# Designing a minibinder against a DUF3052 domain-containing protein

A lone tryptophan stands out among the mostly small or polar residues of the binding site on this target, a DUF3052 domain-containing protein. The site spans strands, loops and parts of helices.

Target sequence: MSATAGQADGVRSPADRFGIEPGMVVMEMGYDDDVDEDLRESLAERCGELVDEDTDEVVDAVLLWYRDGDGDLFELLTDALGPLADTGVVWLLTPKAGRDGHVEPSEVSESAPTAGLQQTSTVNAGKDWTAARLVSPRGAKKK

Starting 79-residue minibinder: GINVNLQEIPEGYYIEPDIFEPYKQEGADVSIAPYDDEINLFVYFYENGKLLIVEGWVKSKEEVEKFVELAKKIWEANQ

Folding the sequences together gives this model.
Amino acid sequence: MSATAGQADGVRSPADRFGIEPGMVVMEMGYDDDVDEDLRESLAERCGELVDEDTDEVVDAVLLWYRDGDGDLFELLTDALGPLADTGVVWLLTPKAGRDGHVEPSEVSESAPTAGLQQTSTVNAGKDWTAARLVSPRGAKKK
Amino acid sequence: GINVNLQEIPEGYYIEPDIFEPYKQEGADVSIAPYDDEINLFVYFYENGKLLIVEGWVKSKEEVEKFVELAKKIWEANQ
């Protein structure tokens, strides 16, 4: 479905996969011309416009577009945690294998704990991107 | 290529992916996403705090079952 924002995950929106609901505040970090615009638009359709790092709001989720070469992942994750609600999620979006800026999954699983984050899943985020779901212990719930 | 991600996720923290119309083989959840002339696949296994995610690409739907069987062999070898 190219008419459904170019995502190939079936008929359901990325907002359902990312747990984004109407009224949630979602902050975006690391935007550049290589992001998946269809994903961004699908999420924004559900929650409204994405806010940037200058927001003074508490945010329910962070979308962090991160490529190898974007600097210190620990510092960026720490920045993401600042405005994040206790129950919030950081979605760390990294290029898939074979793409420019690819980030090895082991780098994410090793780096996230240093920022106090636990990875709880990995999902498809489009043709060129993968998303790691990261939560803090202060907001994590036993399932 | 094939990407293999094996993680230790504390009891109760794992969140099952929201997989639309999954291709189900016994014991595996499968995400199937066609892009142009290729199909992106994620195969998920979770048991006893261990999460394995196997990602790869196949050229056609006929190859999906072979990919899932490969992922199952990887899972069994990491038990």

All structures and outcomes here were computed by a structure prediction model, and real binding may differ. In each round, a script made replacements in the working design, meaning the best binder so far, and the variant was compared with it.

## Round 1

The binder's Tyr14 to Val, Tyr35 to Ala and Glu55 to Lys together made predicted affinity far lower. The model could no longer place the binder reliably.

Tyr35 had hydrogen-bonded to target Asn124 and the backbone of Gly126 while resting against Gly126 and Lys127. Glu55 had formed a salt bridge with target Lys96, whereas Tyr14 only grazed target Thr120. Losing the ring at 35 and setting a positive charge beside Lys96 were both plausible causes, but they could not be separated.

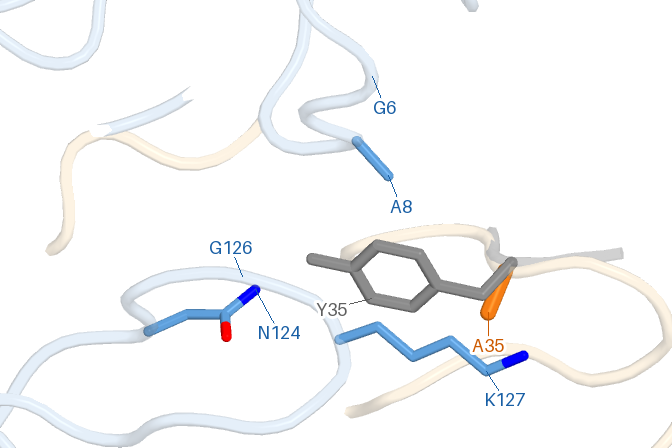
Tyr35 to Ala, overlaid on the earlier pose near target Asn124, Gly126 and Lys127, with the old side chain gray, the new one orange and target residues blue. Each close-up shows one of several predicted models, with close polar atoms joined by dashes; the description keeps to bonds found in a majority of the models.

## Round 2

Predicted affinity was also far lower with Tyr13 to Pro, Tyr35 to Trp and Glu55 to Met, and no dependable pose emerged.

Binder Tyr13 had lain against target Gln118 and Ala140, and proline would shrink that surface and constrain the loop. Tryptophan at 35 lacked tyrosine's hydroxyl, while methionine at 55 had no charge to pair with target Lys96. Any of these could have contributed.

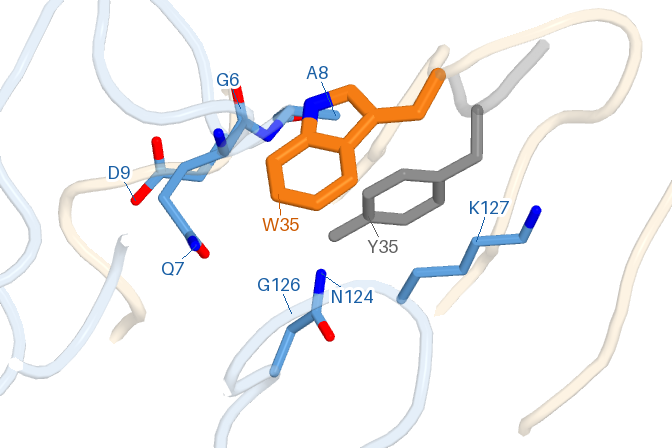
Tyr35 to Trp, overlaid on the earlier pose near target Asn124, Gly126 and Lys127.

## Round 3

Asn40 to Ala, on its own, gave a much lower predicted affinity.

This binder strand residue had hydrogen-bonded to target Lys96. A methyl group cannot accept a hydrogen bond from lysine, and the binder's placement became uncertain, suggesting that the small polar contact helped anchor it.

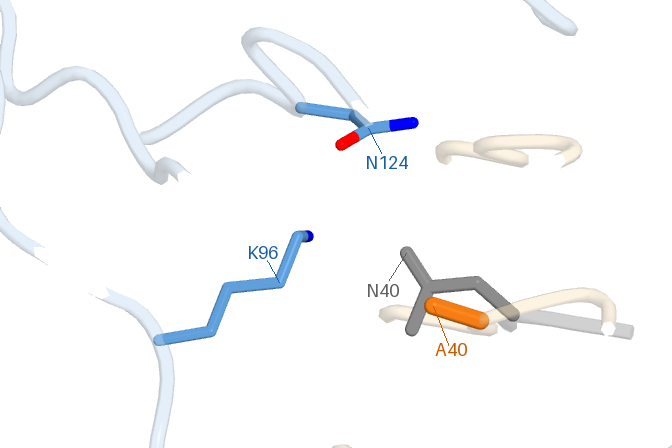
Asn40 to Ala, overlaid on the earlier pose beside target Lys96 and Asn124.

## Round 4

With Pro10 to Leu, predicted affinity fell sharply.

Pro10 sat in a binder loop against target Gln118. Leucine offered more hydrophobic surface, yet the variant had no reliable pose. It may have suited this polar edge poorly or changed the loop's shape.

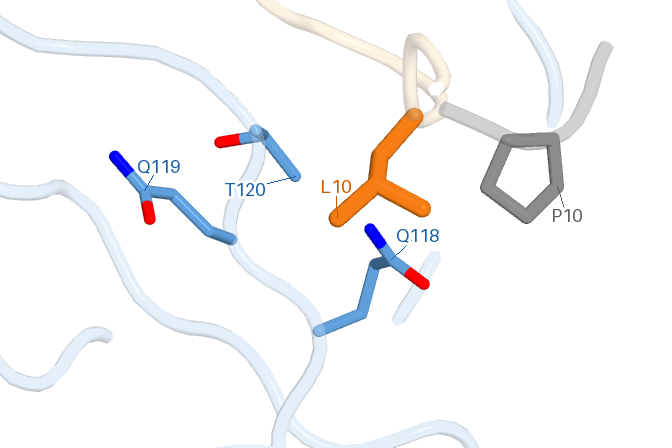
Pro10 to Leu, overlaid on the earlier pose near target Gln118, Gln119 and Thr120.

## Round 5

Glu55 to Ser lowered predicted affinity.

Serine is short and neutral, so it could not reproduce the salt bridge from this binder strand to target Lys96, and the model lost confidence in the pose. Together with round 3, this suggested that Lys96 needed polar partners within reach. The starting sequence remained the working design.

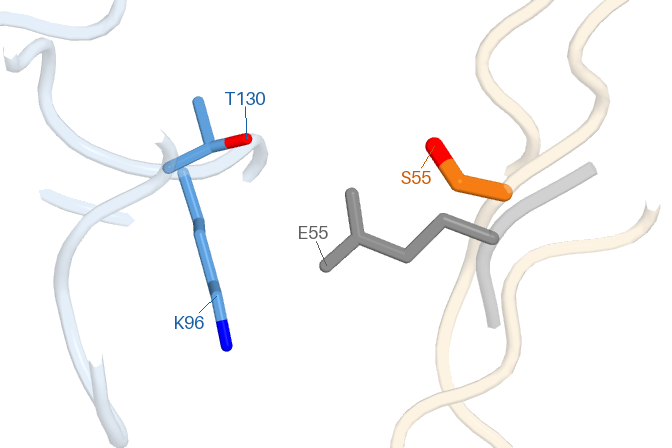
Glu55 to Ser, with target Lys96 and Thr130.

## Round 6

Phe42 to Trp raised predicted affinity, and the variant became the working design.

From its binder strand, phenylalanine had covered target Val123 and Asn124. Tryptophan kept those contacts and also reached Thr122 and Thr130. The pose shifted, with new hydrogen bonds from binder Gln7 to target Thr122 and from binder Asn40 to target Asn124. The broader ring probably made better use of the nonpolar surface that valine and threonine present on the target's strands.

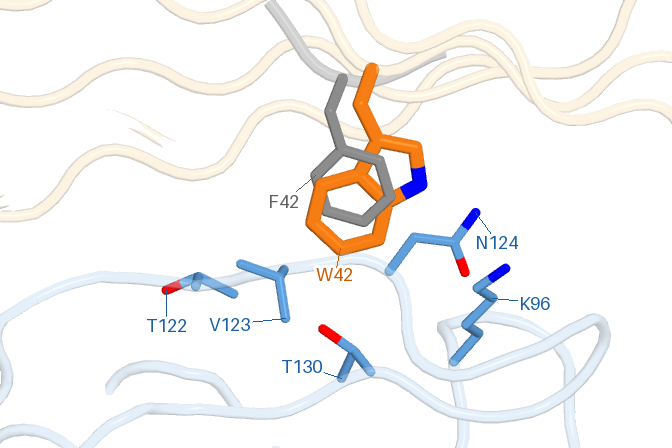
Phe42 to Trp, with target Lys96, Thr122, Val123, Asn124 and Thr130.

## Round 7

Predicted affinity was much lower after Pro10 to Ala.

The proline now only brushed target Gln118, and alanine made no consistent contact. The binder moved, however: Gln7 lost its hydrogen bonds to target Gln119 and Thr122, and Ile9 left target Thr120, while Tyr13 gained contacts with target Gln119, Ser121 and Thr122. The effect seemed indirect, perhaps acting through the shape of the loop.

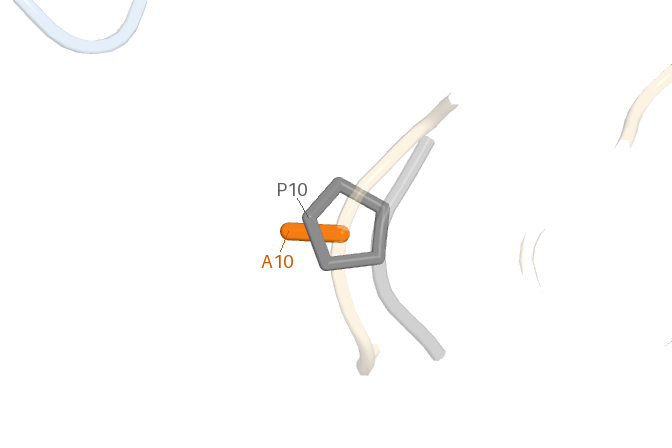
Pro10 to Ala, with the old binder overlaid on the new pose and no target residue close enough to show.

## Round 8

Asn3 to Ile resulted in lower predicted affinity.

On the binder's first strand, asparagine had scarcely reached target Ala97. Isoleucine packed against it, and binder Glu55 regained its salt bridge with target Lys96. Both changes looked favorable, so the contacts did not explain the decline.

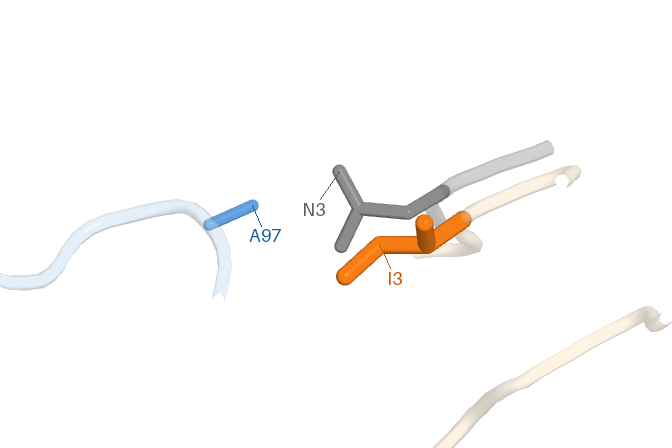
Asn3 to Ile, beside target Ala97.

## Round 9

Combining Asn40 to Gly, Trp42 to Gln and Trp57 to Gly left predicted affinity far lower, without a trustworthy pose.

Binder Asn40 had hydrogen-bonded to target Lys96 and Asn124, and Trp42 had covered target Thr122, Val123, Asn124 and Thr130. Trp57 had only skimmed target Lys96, Arg99 and Lys127. Besides removing those side chains, the replacements put glycines into neighboring strands, which could weaken the binder's sheet. No single cause could be assigned.

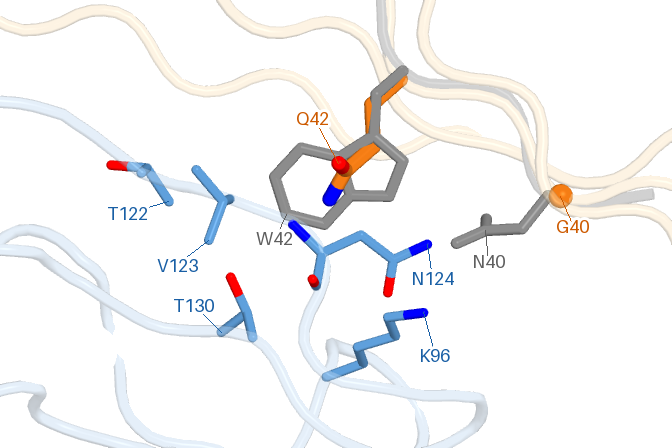
Trp42 to Gln and Asn40 to Gly, overlaid on the earlier pose near target Lys96, Thr122, Val123, Asn124 and Thr130.

## Round 10

Pro10 to Lys left predicted affinity about the same, and the working design was kept.

Lysine found no lasting partner where proline had grazed target Gln118. The pose shifted, costing binder Gln7 and Ile9 the same contacts as in round 7. This time Gln7 settled on target Pro105, Ile9 settled on target Ser109, and the backbone of binder Glu11 hydrogen-bonded to target Gln118. These gains may have compensated. Proline was evidently not essential, though why lysine was tolerated when alanine and leucine were not remained unclear.

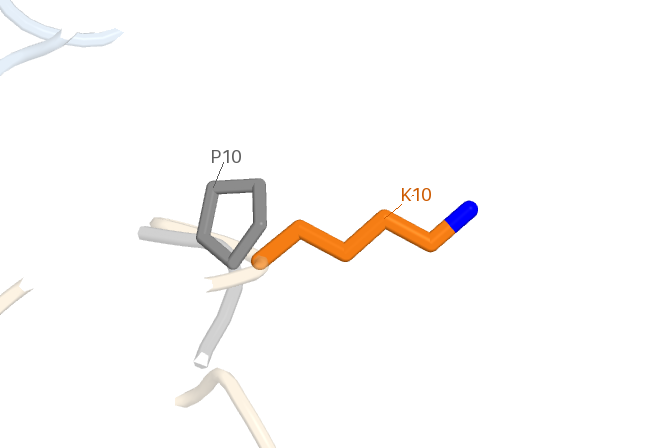
Pro10 to Lys, with the old binder overlaid on the new pose and no target residue near enough to draw.

## Round 11

Ile9 to Val, Tyr14 to Ser and Asn40 to Lys brought a large drop in predicted affinity. The binder's position became uncertain.

Binder Ile9 had rested on target Gln119 and Thr120, with Tyr14 just touching Thr120, and both became smaller. Lysine at 40 put a positive charge where asparagine had hydrogen-bonded to target Lys96 and Asn124. Repulsion from Lys96 was plausible but was not tested alone.

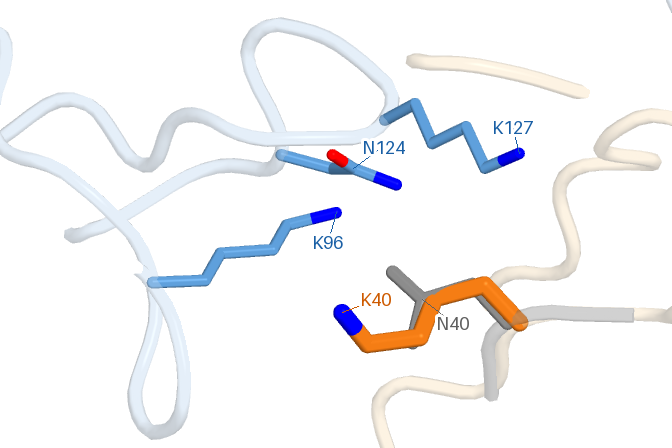
Asn40 to Lys, overlaid on the earlier pose near target Lys96, Asn124 and Lys127.

## Round 12

Predicted affinity came out lower for Tyr14 to Trp.

Tyrosine on this binder strand had made only glancing contact with target Thr120. Tryptophan packed against target Ser121, and binder Gln7 reached target Pro105. However, binder Phe20 left target Arg12, and binder Asp36 lost its salt bridge with target Lys127. The larger ring may have gained local contact at the expense of the fit elsewhere.

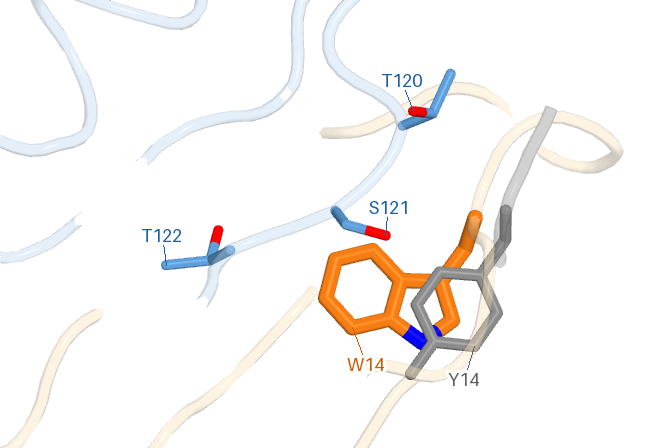
Tyr14 to Trp, alongside target Thr120, Ser121 and Thr122.

## Round 13

Ile9 to Ala made predicted affinity much lower.

From the binder's loop, isoleucine had packed against target Gln119 and Thr120. Alanine was probably too short to reach them, and no reliable pose remained. Even these polar target residues have carbon surfaces that a branched hydrophobic side chain can cover.

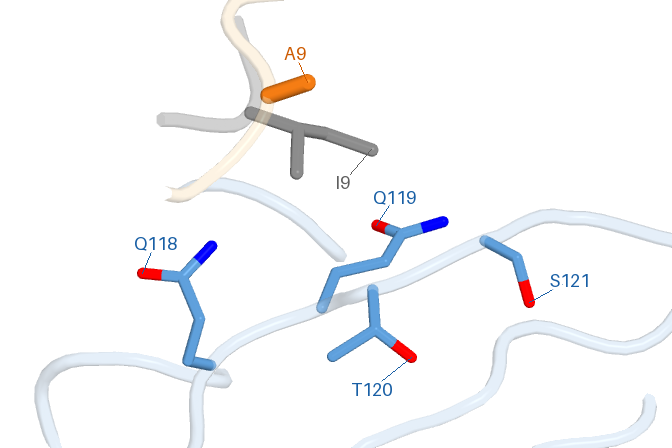
Ile9 to Ala, overlaid on the earlier pose near target Gln118, Gln119, Thr120 and Ser121.

## Round 14

Tyr35 to His reduced predicted affinity.

Binder Tyr35 had lain against target Gly126 and Lys127, whereas the smaller, more polar histidine held no steady contact. As the pose shifted, binder Asp36 lost its salt bridge to Lys127. Gains between binder Ile9 and target Ser121, and between binder Glu55 and target Lys96, apparently did not make up for this.

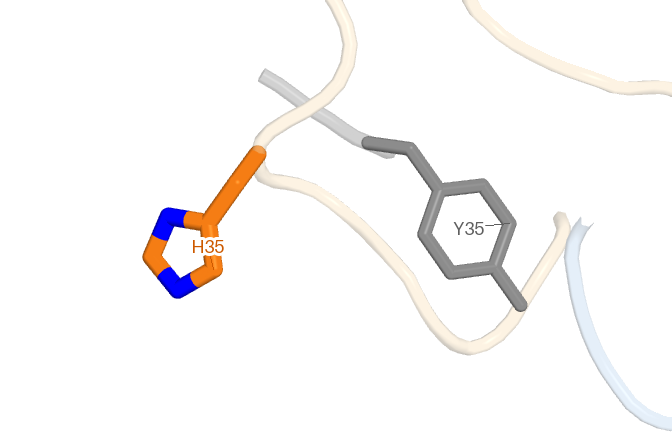
Tyr35 to His, with the old binder overlaid on the new pose and no target residue within drawing range.

## Round 15

The outcome of Tyr35 to Lys was likewise a lower predicted affinity.

Lysine also lost contact with target Gly126 and Lys127. The binder shifted, trading the hold of Gln7 and Ile9 on target Gln119, Thr120 and Thr122 for contacts from Gln7 to target Pro105 and from Glu11 to target Gln118. Since neutral histidine had also fared worse, charge was unlikely to be the whole explanation. Tyrosine's broad ring probably suited the exposed glycine backbone and lysine's carbon chain.

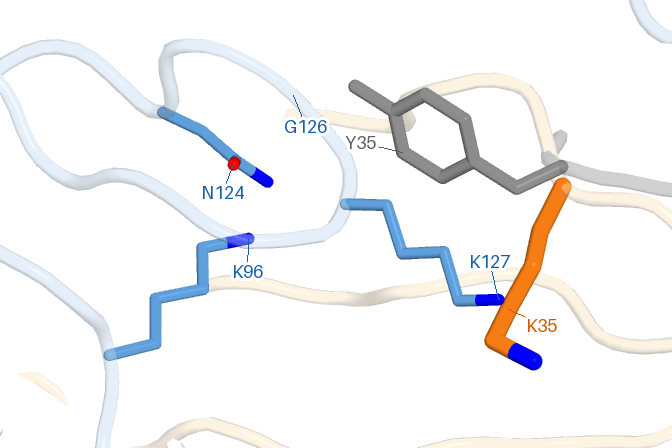
Tyr35 to Lys, with target Lys96, Asn124, Gly126 and Lys127.

## Round 16

Predicted affinity was higher with Asn5 to Met, which was carried forward alongside Trp42.

Both side chains packed from the binder's first strand onto Pro105, in a target helix. Flexible, nonpolar methionine was probably a better match for proline's hydrocarbon ring than an amide was. Binder Trp42 also gained contact with target Lys96.

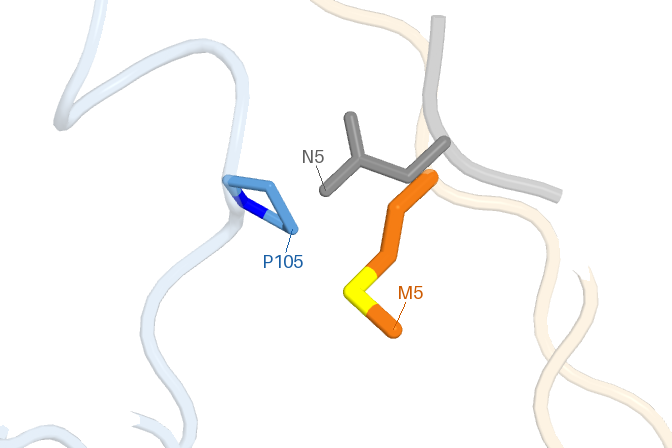
Asn5 to Met, against target Pro105.

## Round 17

Asp29 to Ala, Asn40 to Ala and Tyr44 to Phe sent predicted affinity far lower, and the model found no convincing pose.

Binder Asp29 had no regular target partner. The other replacements removed the groups through which Asn40 bonded to target Lys96 and Asn124, and Tyr44 to the backbone of target Thr122. Asn40 to Ala had been damaging alone in round 3, so this result said little about the tyrosine hydroxyl.

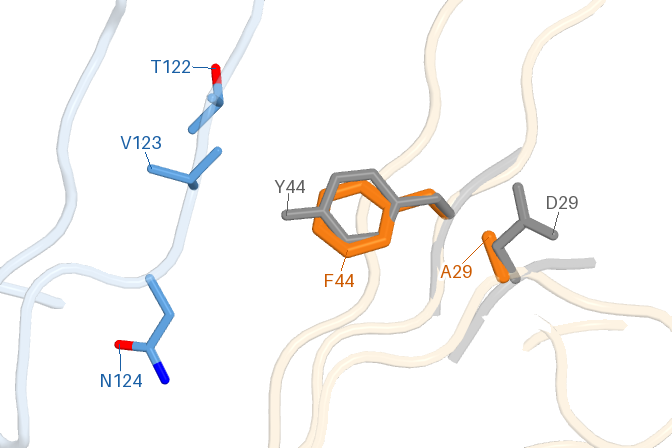
Tyr44 to Phe and Asp29 to Ala, overlaid on the earlier pose with target Thr122, Val123 and Asn124.

## Round 18

Gly1 to Ser, Asn3 to Ser and Ile53 to Leu together gave higher predicted affinity, and all three entered the working design.

Where binder Gly1 had made no steady contact, Ser1 hydrogen-bonded to the backbone of target Gly98. Ser3 only grazed target Ala97, His102 and Pro105, whereas asparagine had by now been packing on Ala97. Leu53, like isoleucine, rested on target Thr122.

The pose also shifted. Binder Pro10 gained contact with target Thr120, and Tyr13 packed and hydrogen-bonded with target Gln119. Meanwhile, binder Ile9 left Gln119, and Gln7 lost its bonds to target Gln119 and Thr122. The gain could not be credited to any one replacement.

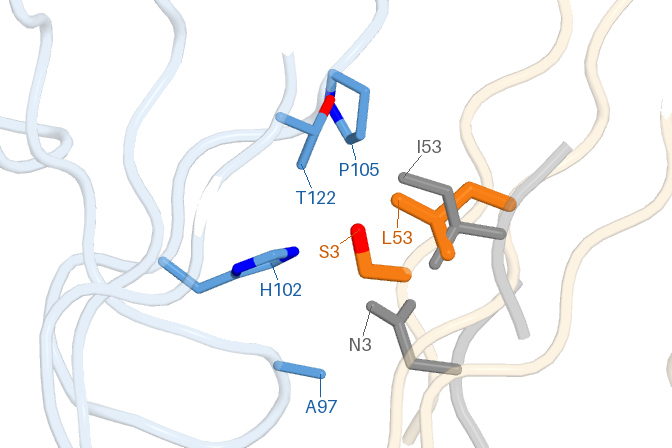
Asn3 to Ser and Ile53 to Leu, with target Ala97, His102, Pro105 and Thr122.

## Round 19

With Ile2 to Val, Tyr13 to His and Lys24 to Asn, predicted affinity was far lower.

Binder position 2 grazed target Ala97 before and after, and position 24 stayed out of steady contact. Tyr13 had hydrogen-bonded to target Gln119 and Thr122 and packed along Gln119, Thr120 and Ser121, but histidine packed only on Gln118.

The binder moved: Pro10 left target Gln118 and Thr120, and Ile15 replaced Tyr14 as the backbone partner of Thr120, suggesting that the strand pairing had slipped. Binder Ile9 and Ile15 also regained packing on target Thr120 and Arg133, respectively. The loss of Tyr13 was the likeliest cause, though it was not isolated.

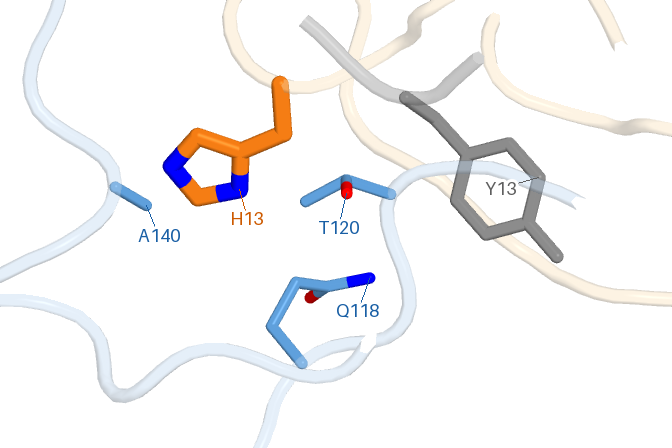
Tyr13 to His, with the old binder overlaid on the new pose near target Gln118, Thr120 and Ala140.

## The best design

The design from round 18 was the best overall, with a confidently modelled interface and far higher predicted affinity than the start. It carried Gly1 to Ser, Asn3 to Ser, Asn5 to Met, Phe42 to Trp and Ile53 to Leu.

Final sequence: SISVMLQEIPEGYYIEPDIFEPYKQEGADVSIAPYDDEINLWVYFYENGKLLLVEGWVKSKEEVEKFVELAKKIWEANQ

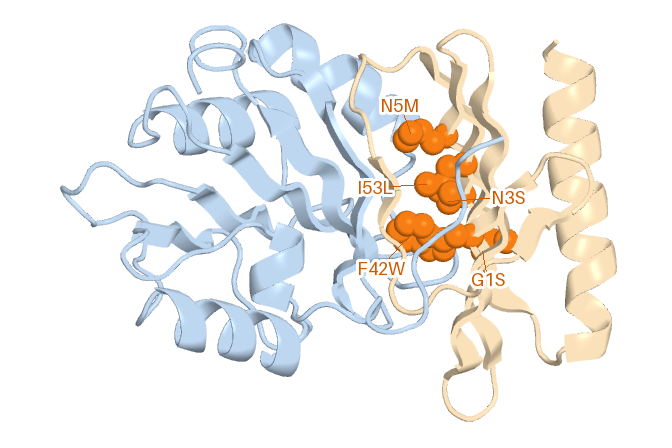
The final complex, with the target pale blue, the binder pale orange and side chains that differ from the start shown as orange spheres.

## What this target wants from a binder

The predictions favored a binder that paired with the target strand running from Thr120 to Asn124, using the backbones of binder Tyr14 and Glu16. Around that pairing, they favored tryptophan at binder position 42 over target Thr122, Val123 and Asn124, and nonpolar methionine at 5 on target Pro105. Tyrosine was preferred at 35, against target Lys127, and probably at 13, along target Gln119 to Thr122. Leu53 on target Thr122 and Ser1 at target Gly98 were supported only as part of a combined change.

The target's basic residues were best met with polar or acidic side chains, notably binder Asn40 and Glu55 beside Lys96. In the final model, binder Glu16 also formed a salt bridge with target Arg12, Asp18 with Arg17, and Glu38 with Arg99 and Lys127, although those binder positions were never varied.

The predictions argued against shortening binder Asn40 or Glu55, shrinking Ile9 while it packed on the target strand, and putting alanine or leucine at 10. Extra bulk was no general remedy: isoleucine at 3 and tryptophan at 14 both added local contact yet lowered predicted affinity.